The target was a TonB C-terminal domain-containing protein from unclassified Flavobacteriales, possibly a single domain of it: MSLNNSKKKKFIQKSEYPGGIEGLRSFIKNNLKYPQKALENKIEGNVLVKYKVNSIGEIFNIQIIQGLGFGCDEEAIRIIKKLKYPKLLNRKIKVTTNKKISIKFRLPKRRDNIVINYQIIK

The starting design was a minibinder of 80 residues: SSIISILASLASQKGVKHYEDYLALVALARAKEKGADPRALARQVDRLRRMARREYRDEPEILRIKERMFRAARRFILSN

Modelled complex:
Amino acid sequence: MSLNNSKKKKFIQKSEYPGGIEGLRSFIKNNLKYPQKALENKIEGNVLVKYKVNSIGEIFNIQIIQGLGFGCDEEAIRIIKKLKYPKLLNRKIKVTTNKKISIKFRLPKRRDNIVINYQIIK
Amino acid sequence: SSIISILASLASQKGVKHYEDYLALVALARAKEKGADPRALARQVDRLRRMARREYRDEPEILRIKERMFRAARRFILSN
């Protein structure tokens, strides 16, 4: 393996979430709190968020690209603010990494194994 | 309605795991509003409660919130 090839790959080092995409998805799923207004109105969909990460792992410039409303946009921002990115090994090189993620708001299926017999009594 | 708001408020405190019970309880509360038999609806709430006690036996914080949801729904269903 040539030393030049190794050095070139290090020049394009970017901030990555621990555990990659799977780690990020797991964190989002485990930390998402469905907003009360979204529950009341049965709102489902995706919030598309863009943000930047600097070389010391700080998140900044969070932007909602496509919102959902009903408190979902604020919840998406709250989750992004809780993400913890590692510091890059060479902090003398100031690198900004652009991230774009979709945060899914999906309600589970109602319990189908519960028999609800609606008999109106008049 | 105020019962739906109460149930949604409780469900939003803990995250995803209690949304299936929220959805079922909203359906039962709406059936009460359409004139379904309150005692039959209360039995369905009790069935959901027994299922949740088995399913979340080892997660008492989740079960505590679900119990509050079951009690609120049952009280609404049996009210005049």
């Amino acid at each position: 393996m040539s030393l030049n090839n190794s050095k070139k790959k290090k020049f394009i080092q970017k901030s990555e979430y621990p555990g990659g995409i799977e780690g990020l998805r797991s964190f989002i799923k485990n930390n998402l709190k469905y907003p009360q207004k979204a529950l009341e109105n049965k709102i489902e969909g995706n919030v598309l968020v863009k943000y930047k990460v600097n070389s010391i792992g700080e998140i900044f410039n969070i932007q909602i690209i496509q919102g959902l409303g009903f408190g979902c946009d604020e919840e998406a921002i709250r989750i992004i603010k809780k993400l913890k990115y590692p510091k890059l090994l060479n902090r003398k090189i100031k690198v900004t990494t652009n991230k774009k993620i979709s945060i899914k708001f999906r309600l589970p299926k109602r319990r189908d194994n519960i028999v609800i017999n609606y008999q109106i009594i008049k | 309605s105020s019962i739906i708001s109460i149930l949604a408020s409780l469900a939003s405190q803990k995250g995803v795991k209690h949304y299936e019970d929220y959805l079922a309880l909203v359906a039962l509360a709406r059936a009460k509003e359409k004139g379904a038999d309150p005692r039959a609806l209360a039995r369905q709430v009790d069935r959901l409660r027994r299922m949740a006690r088995r399913e979340y036996r080892d997660e008492p914080e989740i079960l505590r919130i679900k119990e509050r949801m079951f009690r609120a729904a049952r009280r609404f269903i049996l009210s005049n």

The site combined the target's Y34 loop and neighbouring helix, bearing L39 and E40, with a long loop that included P108, R110, R111, I114 and I116. Binder helix 1 lay against L39 and E40, helix 3 ran along the long loop, and helix 2 touched both regions. All the structures and binding outcomes here came from computation, and none from measurement. Every mutation was in the binder, and each mutant was compared with the parent sequence, meaning the best design up to that point.

We began with D37->Y + L48->Y, which was predicted to destabilize the complex. Loop residue D37 had only grazed target Q119, while L48, in helix 3, had rested on target I114. The mutant could not be placed reliably on the target. A tyrosine may have been too bulky for the leucine's spot, but the two mutations were not separated.

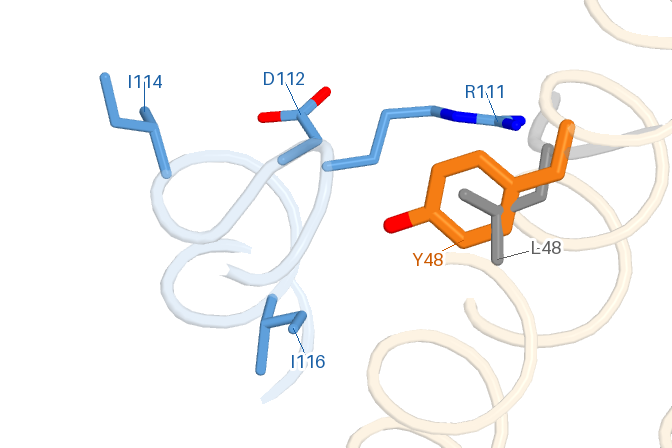
L48->Y is shown with target R111, D112, I114 and I116, with the old side chain gray, the new one orange and target residues blue, as in all the close-ups. These views use one predicted model apiece and draw its polar contacts as dashes; a bond that most other predictions lack is treated as absent in the text.

Y19->W was also predicted to destabilize the complex. This helix 2 tyrosine had hydrogen-bonded to the backbone of target Y34 while nestling against Y34, L39 and P108. Tryptophan is larger and lacks the hydroxyl, so it plausibly could not do both jobs, and no dependable binding arrangement emerged.

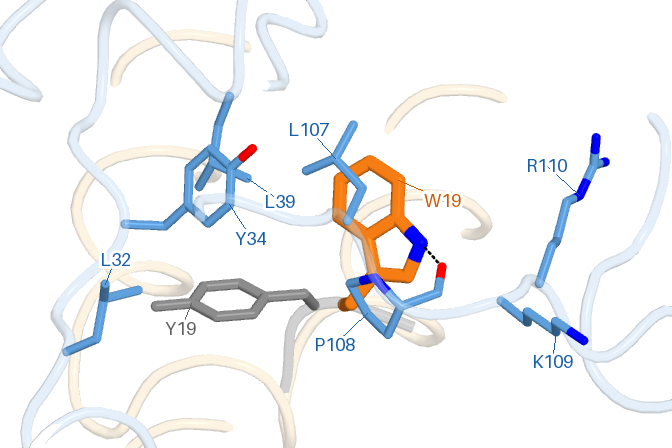
Y19->W is shown among target residues including Y34, L39 and P108.

For D37->T, the prediction was a less stable complex. The binder's position became uncertain, although the loop aspartate had scarcely reached target Q119. The contacts did not explain this result.

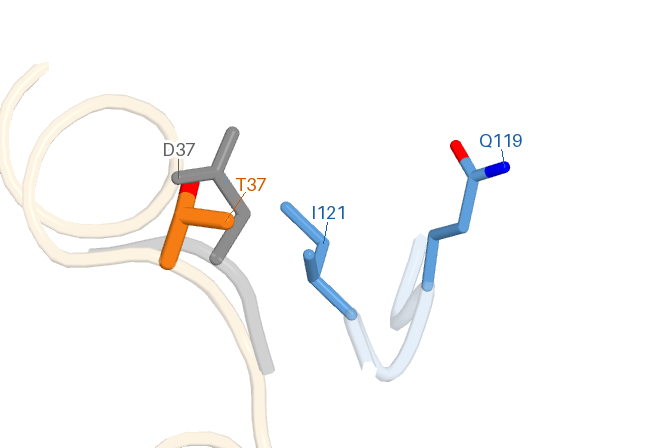
D37->T is shown near target Q119 and I121, with the mutant laid onto the parent's pose.

The pair A11->E + A36->V was predicted to be destabilizing. A11, in helix 1, had brushed target L39, and loop residue A36 had brushed target Q119. A charge beside a leucine, or a branched side chain in a loop, could have been costly, but with no reliable structure either explanation remained a guess.

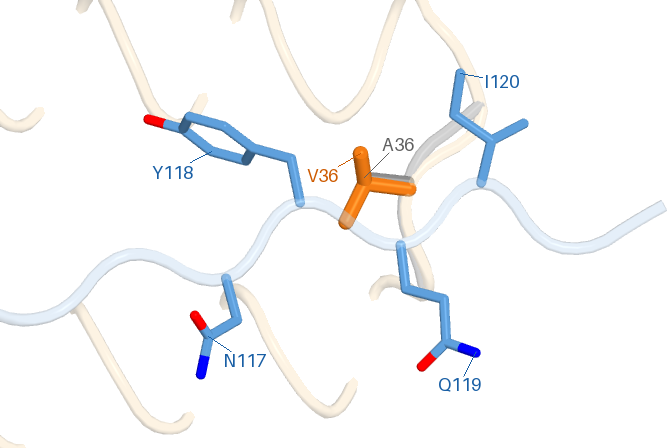
A36->V is shown near target N117 to I120, with the mutant laid onto the parent's pose.

V16->L + Y19->T was predicted to destabilize the complex and left the binder without a well-defined position. Loop residue V16 had made only glancing contact with target K29 and L32. Threonine at binder position 19 kept a hydroxyl but gave up the ring and reach that had engaged target Y34, L39 and P108. That fitted a need for tyrosine's particular shape, though the leucine may have contributed.

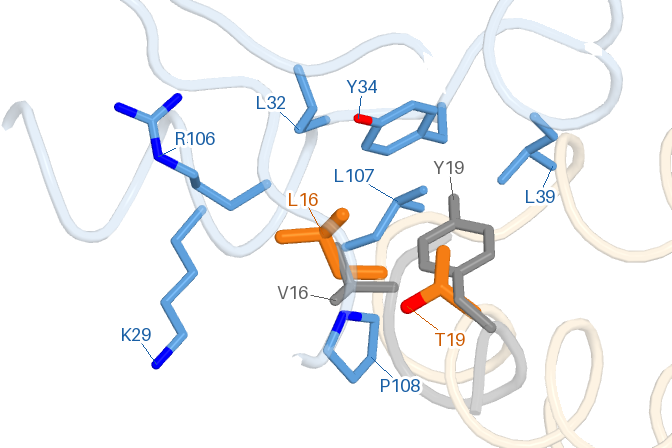
V16->L + Y19->T is shown with target residues including K29, L32, Y34, L39 and P108.

A loss of stability was predicted for A27->G + R47->M. In helix 2, A27 had leaned on target R110, and in helix 3, R47 had just reached target I114. Glycine removes a methyl group and tends to loosen helices, while methionine removes a charge. The uncertain model could not show which mattered.

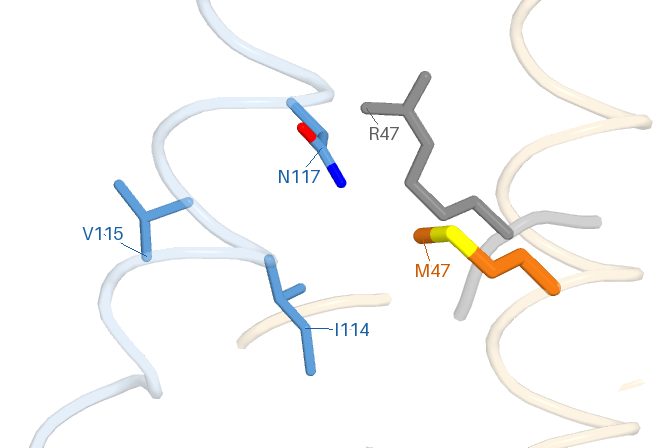
R47->M is shown beside target I114, V115 and N117.

L28->H was predicted to destabilize the complex. The helix 2 leucine had formed a hydrophobic contact with target I116, and the mutant had no trustworthy docked structure. A polar imidazole was probably a poor partner for isoleucine.

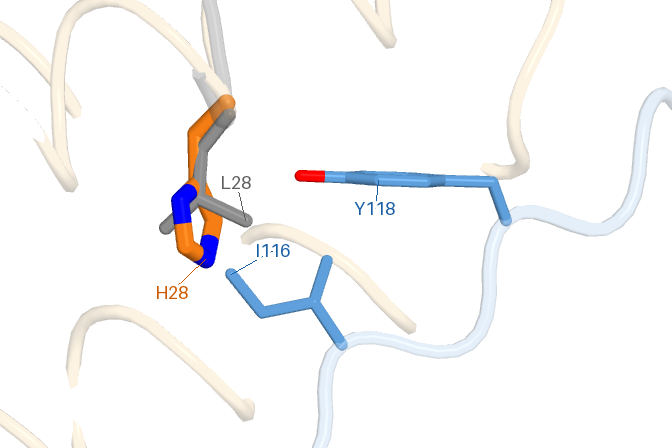
L28->H is shown near target I116 and Y118, with the mutant laid onto the parent's pose.

With D21->A + G35->T, the complex was predicted to be destabilized, and its geometry was unresolved. D21, in helix 2, had formed a salt bridge with target R111, whereas loop residue G35 had no consistent partner. Alanine may have offered too little in exchange for the bridge, or the loop may have needed glycine's flexibility.

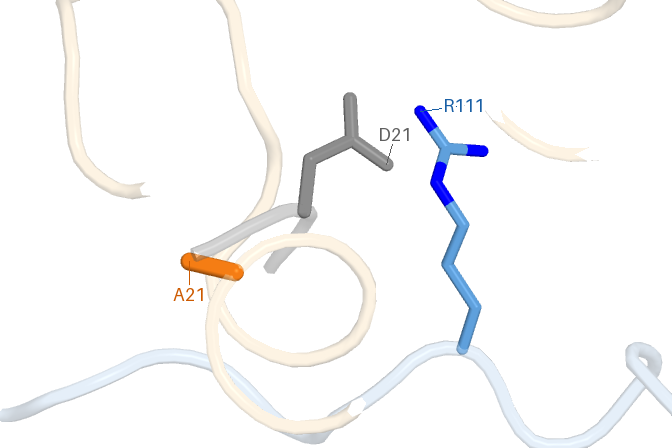
D21->A is shown near target R111, with the mutant laid onto the parent's pose.

K14->M + D21->Y was predicted to stabilize the complex. Binder position 21 traded its salt bridge to target R111 for packing against target I114, so that bridge was dispensable here. In the loop, K14 had lacked a steady partner, and M14 only skimmed target L32 and K33.

The interface shifted elsewhere too. Binder V16 gained a backbone-to-backbone hydrogen bond with target L32 and settled against target Y34, while binder A24 exchanged target R110 for I116. Binder A8 lost target L39, and binder L23 lost target R110. An aromatic ring covering an isoleucine was a plausible source of the gain, but neither mutation was tested alone. Both entered the parent sequence.

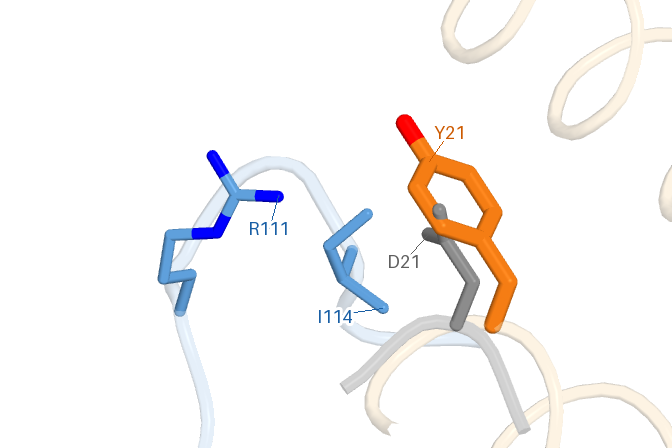
D21->Y is shown with target R111 and I114.

On that background, R30->E was predicted to stabilize the complex further. The helix 2 arginine had sat close to target K42, one positive charge beside another. Glutamate made only slight contact with that lysine, so relief of repulsion seemed a likelier explanation than a new bond. Binder L28 also picked up target Y118. This mutant became the parent sequence.

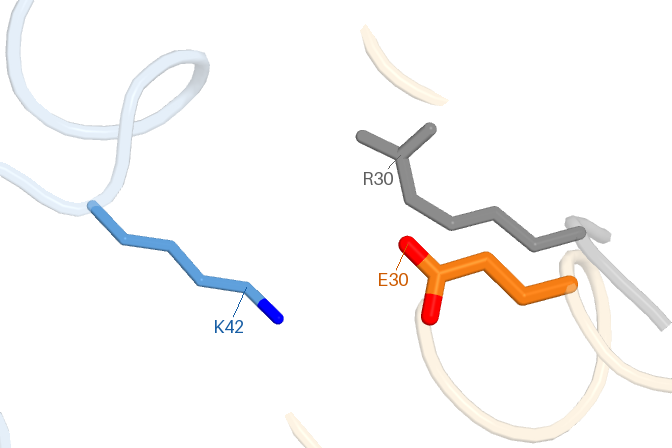
R30->E is shown beside target K42.

Next came A27->I, predicted to destabilize the complex. In the current parent, the backbone of this helix 2 alanine hydrogen-bonded to target Y118. Isoleucine packed against Y118 instead, and the added hydrophobic contact may not have compensated for the lost bond.

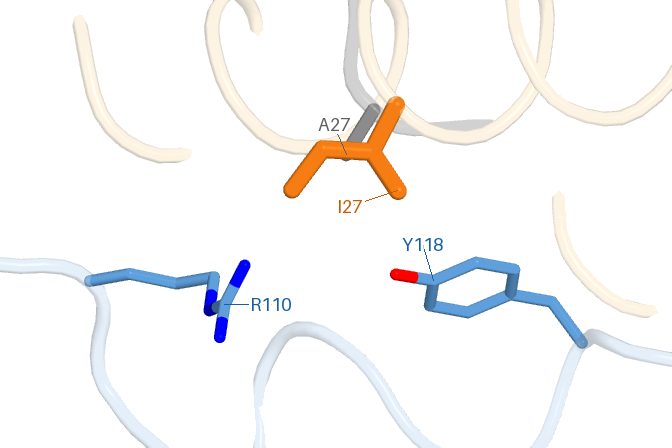
A27->I is shown with target R110 and Y118.

A27->Y likewise gave a predicted destabilization. The ring reached target I116 and Y118, but the backbone hydrogen bond disappeared. Binder L28 and L41 also lost target Y118, and binder L48 lost target I114. The large side chain appeared to make its own contacts at its neighbours' expense.

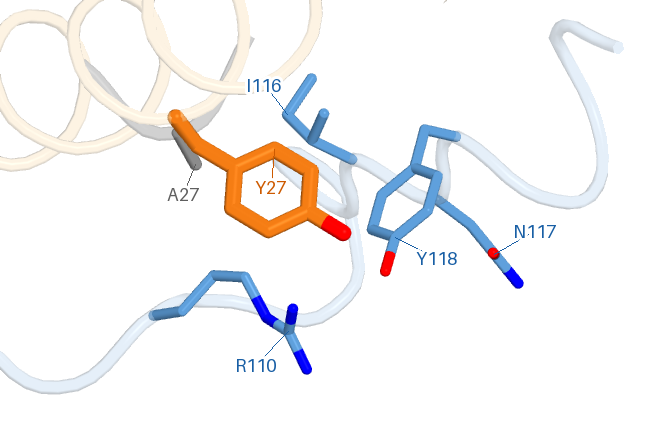
A27->Y is shown with target R110, I116, N117 and Y118.

E20->I was predicted to leave stability about the same. The helix 2 glutamate had lain against target P108, R111 and I114 and formed a salt bridge with R111. Isoleucine kept I114 and added target R110, perhaps balancing the lost ion pair with nonpolar contact. The parent sequence kept E20.

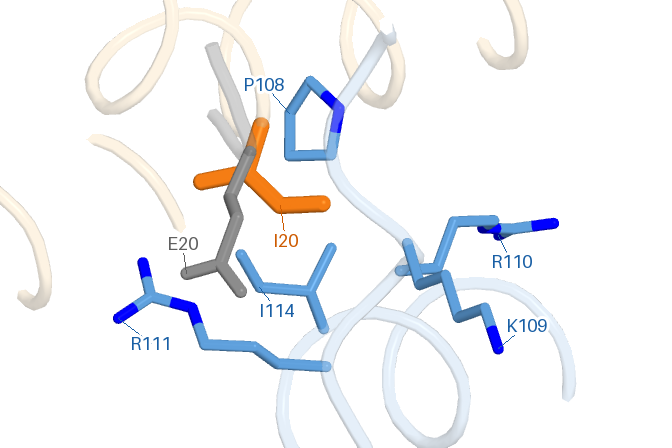
E20->I is shown with target P108 to R111 and I114.

No real change in stability was predicted for Q44->M, which was not retained. In helix 3, glutamine and methionine both rested on target I116, and methionine also reached target I121. Binder L41 moved from target Y118 to I121, suggesting that the packing was rearranged more than improved.

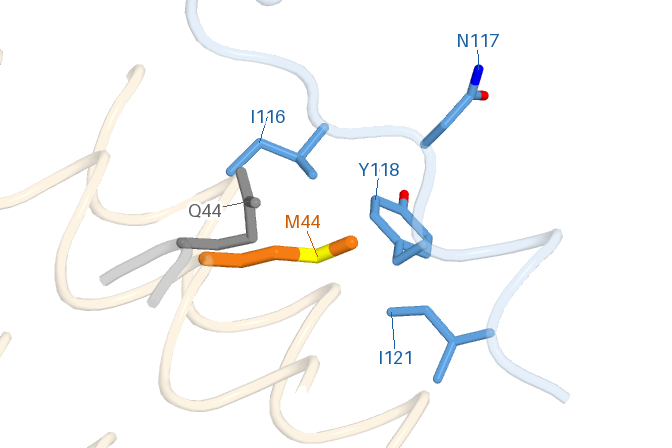
Q44->M is shown with target I116, N117, Y118 and I121.

G15->P was predicted to stabilize the complex. The loop glycine had hardly met target L32, whereas proline sat against target N30 and N31. Binder K17 gained a hydrogen bond to target N30, and binder E30 now formed a salt bridge with target K42, although binder L28 lost target Y118. Proline restricts the backbone, so it may have held the loop in a shape suited to binding while adding contact surface. It was carried into the parent sequence.

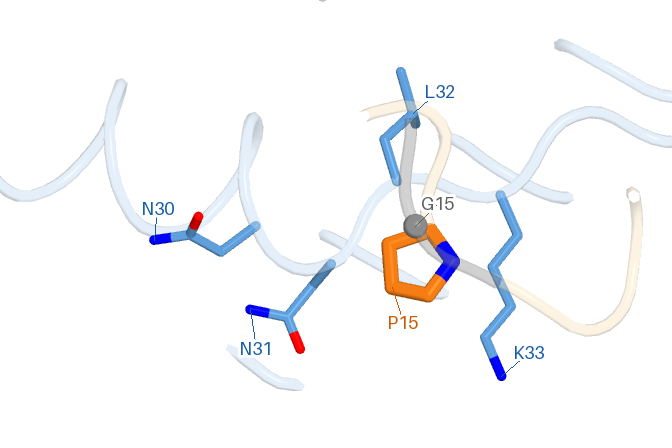
G15->P is shown against target N30, N31, L32 and K33.

A27->V was predicted to be roughly neutral and was not kept. In this parent, the helix 2 alanine only grazed target R110 and no longer bonded to target Y118, so there may have been less to lose than before. Valine contacted Y118, while the bridge from binder E30 to target K42 disappeared.

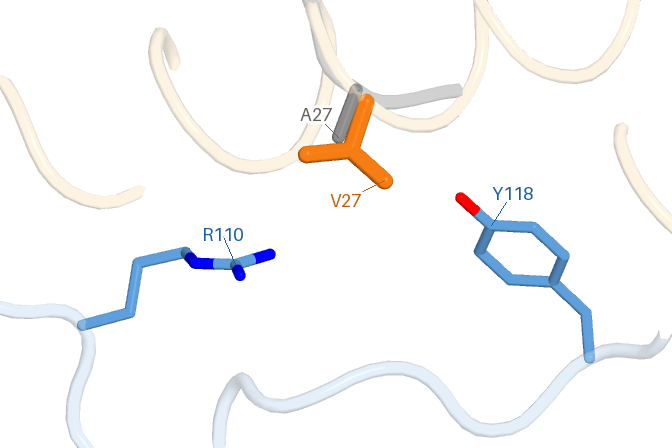
A27->V is shown with target R110 and Y118.

L28->M + A40->M left predicted stability essentially unchanged. M28, in helix 2, preserved leucine's contact with target I116. M40, in helix 3, kept alanine's contact with target Y118 and extended to Q119, while binder A8 gained target E40. The extra contacts brought no evident advantage, and the parent sequence stood.

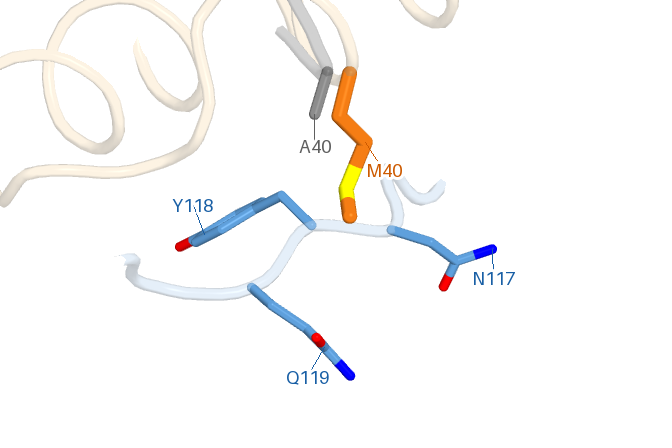
A40->M is shown with target N117, Y118 and Q119.

L28->F was predicted neither to stabilize nor to destabilize the complex appreciably, and was not adopted. Phenylalanine covered target I116 as leucine had. Binder A8 gained target E40, and binder A40 and L41 reached target I121. This helix 2 position seemed to accept several hydrophobic shapes, in contrast to histidine on the starting background.

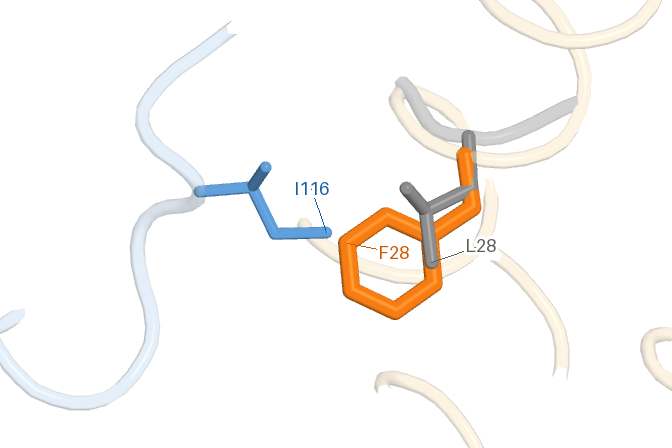
L28->F is shown beside target I116.

The best design overall carried K14->M + G15->P + D21->Y + R30->E: SSIISILASLASQMPVKHYEYYLALVALAEAKEKGADPRALARQVDRLRRMARREYRDEPEILRIKERMFRAARRFILSN

It was predicted to form a far more stable complex than the starting design, with a confidently modelled interface.

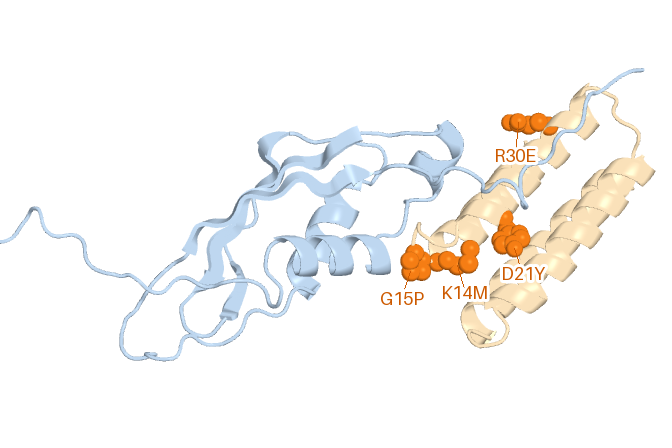
The whole final complex is shown with the target pale blue, the binder pale orange and the side chains that differ from the start as orange spheres.

So what did this target want from a binder? The predictions favored tyrosine at binder position 19, bonding to the backbone of target Y34 and packing among Y34, L39 and P108. Just before it, they favored proline at 15, in a loop where binder V16 paired with the backbone of target L32 and binder K17 bonded to target N30.

Along the target's long loop, the favored surface was largely hydrophobic. Binder Y21, which arrived together with M14, joined L48 and M51 around target I114. Binder L23 lay on target L107, P108 and R110, and binder A40 and L41 met target Y118. Position 28 suited a nonpolar side chain against target I116, with leucine, methionine and phenylalanine all tolerated. Charge was favored at binder position 30, where glutamate replaced an arginine facing target K42. Binder E20 and E55 paired with target R111, though isoleucine served about as well at 20.

The predictions argued against a positive charge beside target K42 and, in the binder, against replacing Y19, placing histidine at 28 or threonine at 37, or going beyond alanine or valine in size at 27. Extra hydrophobic reach at binder positions 40 and 44 added contacts without a predicted gain in stability.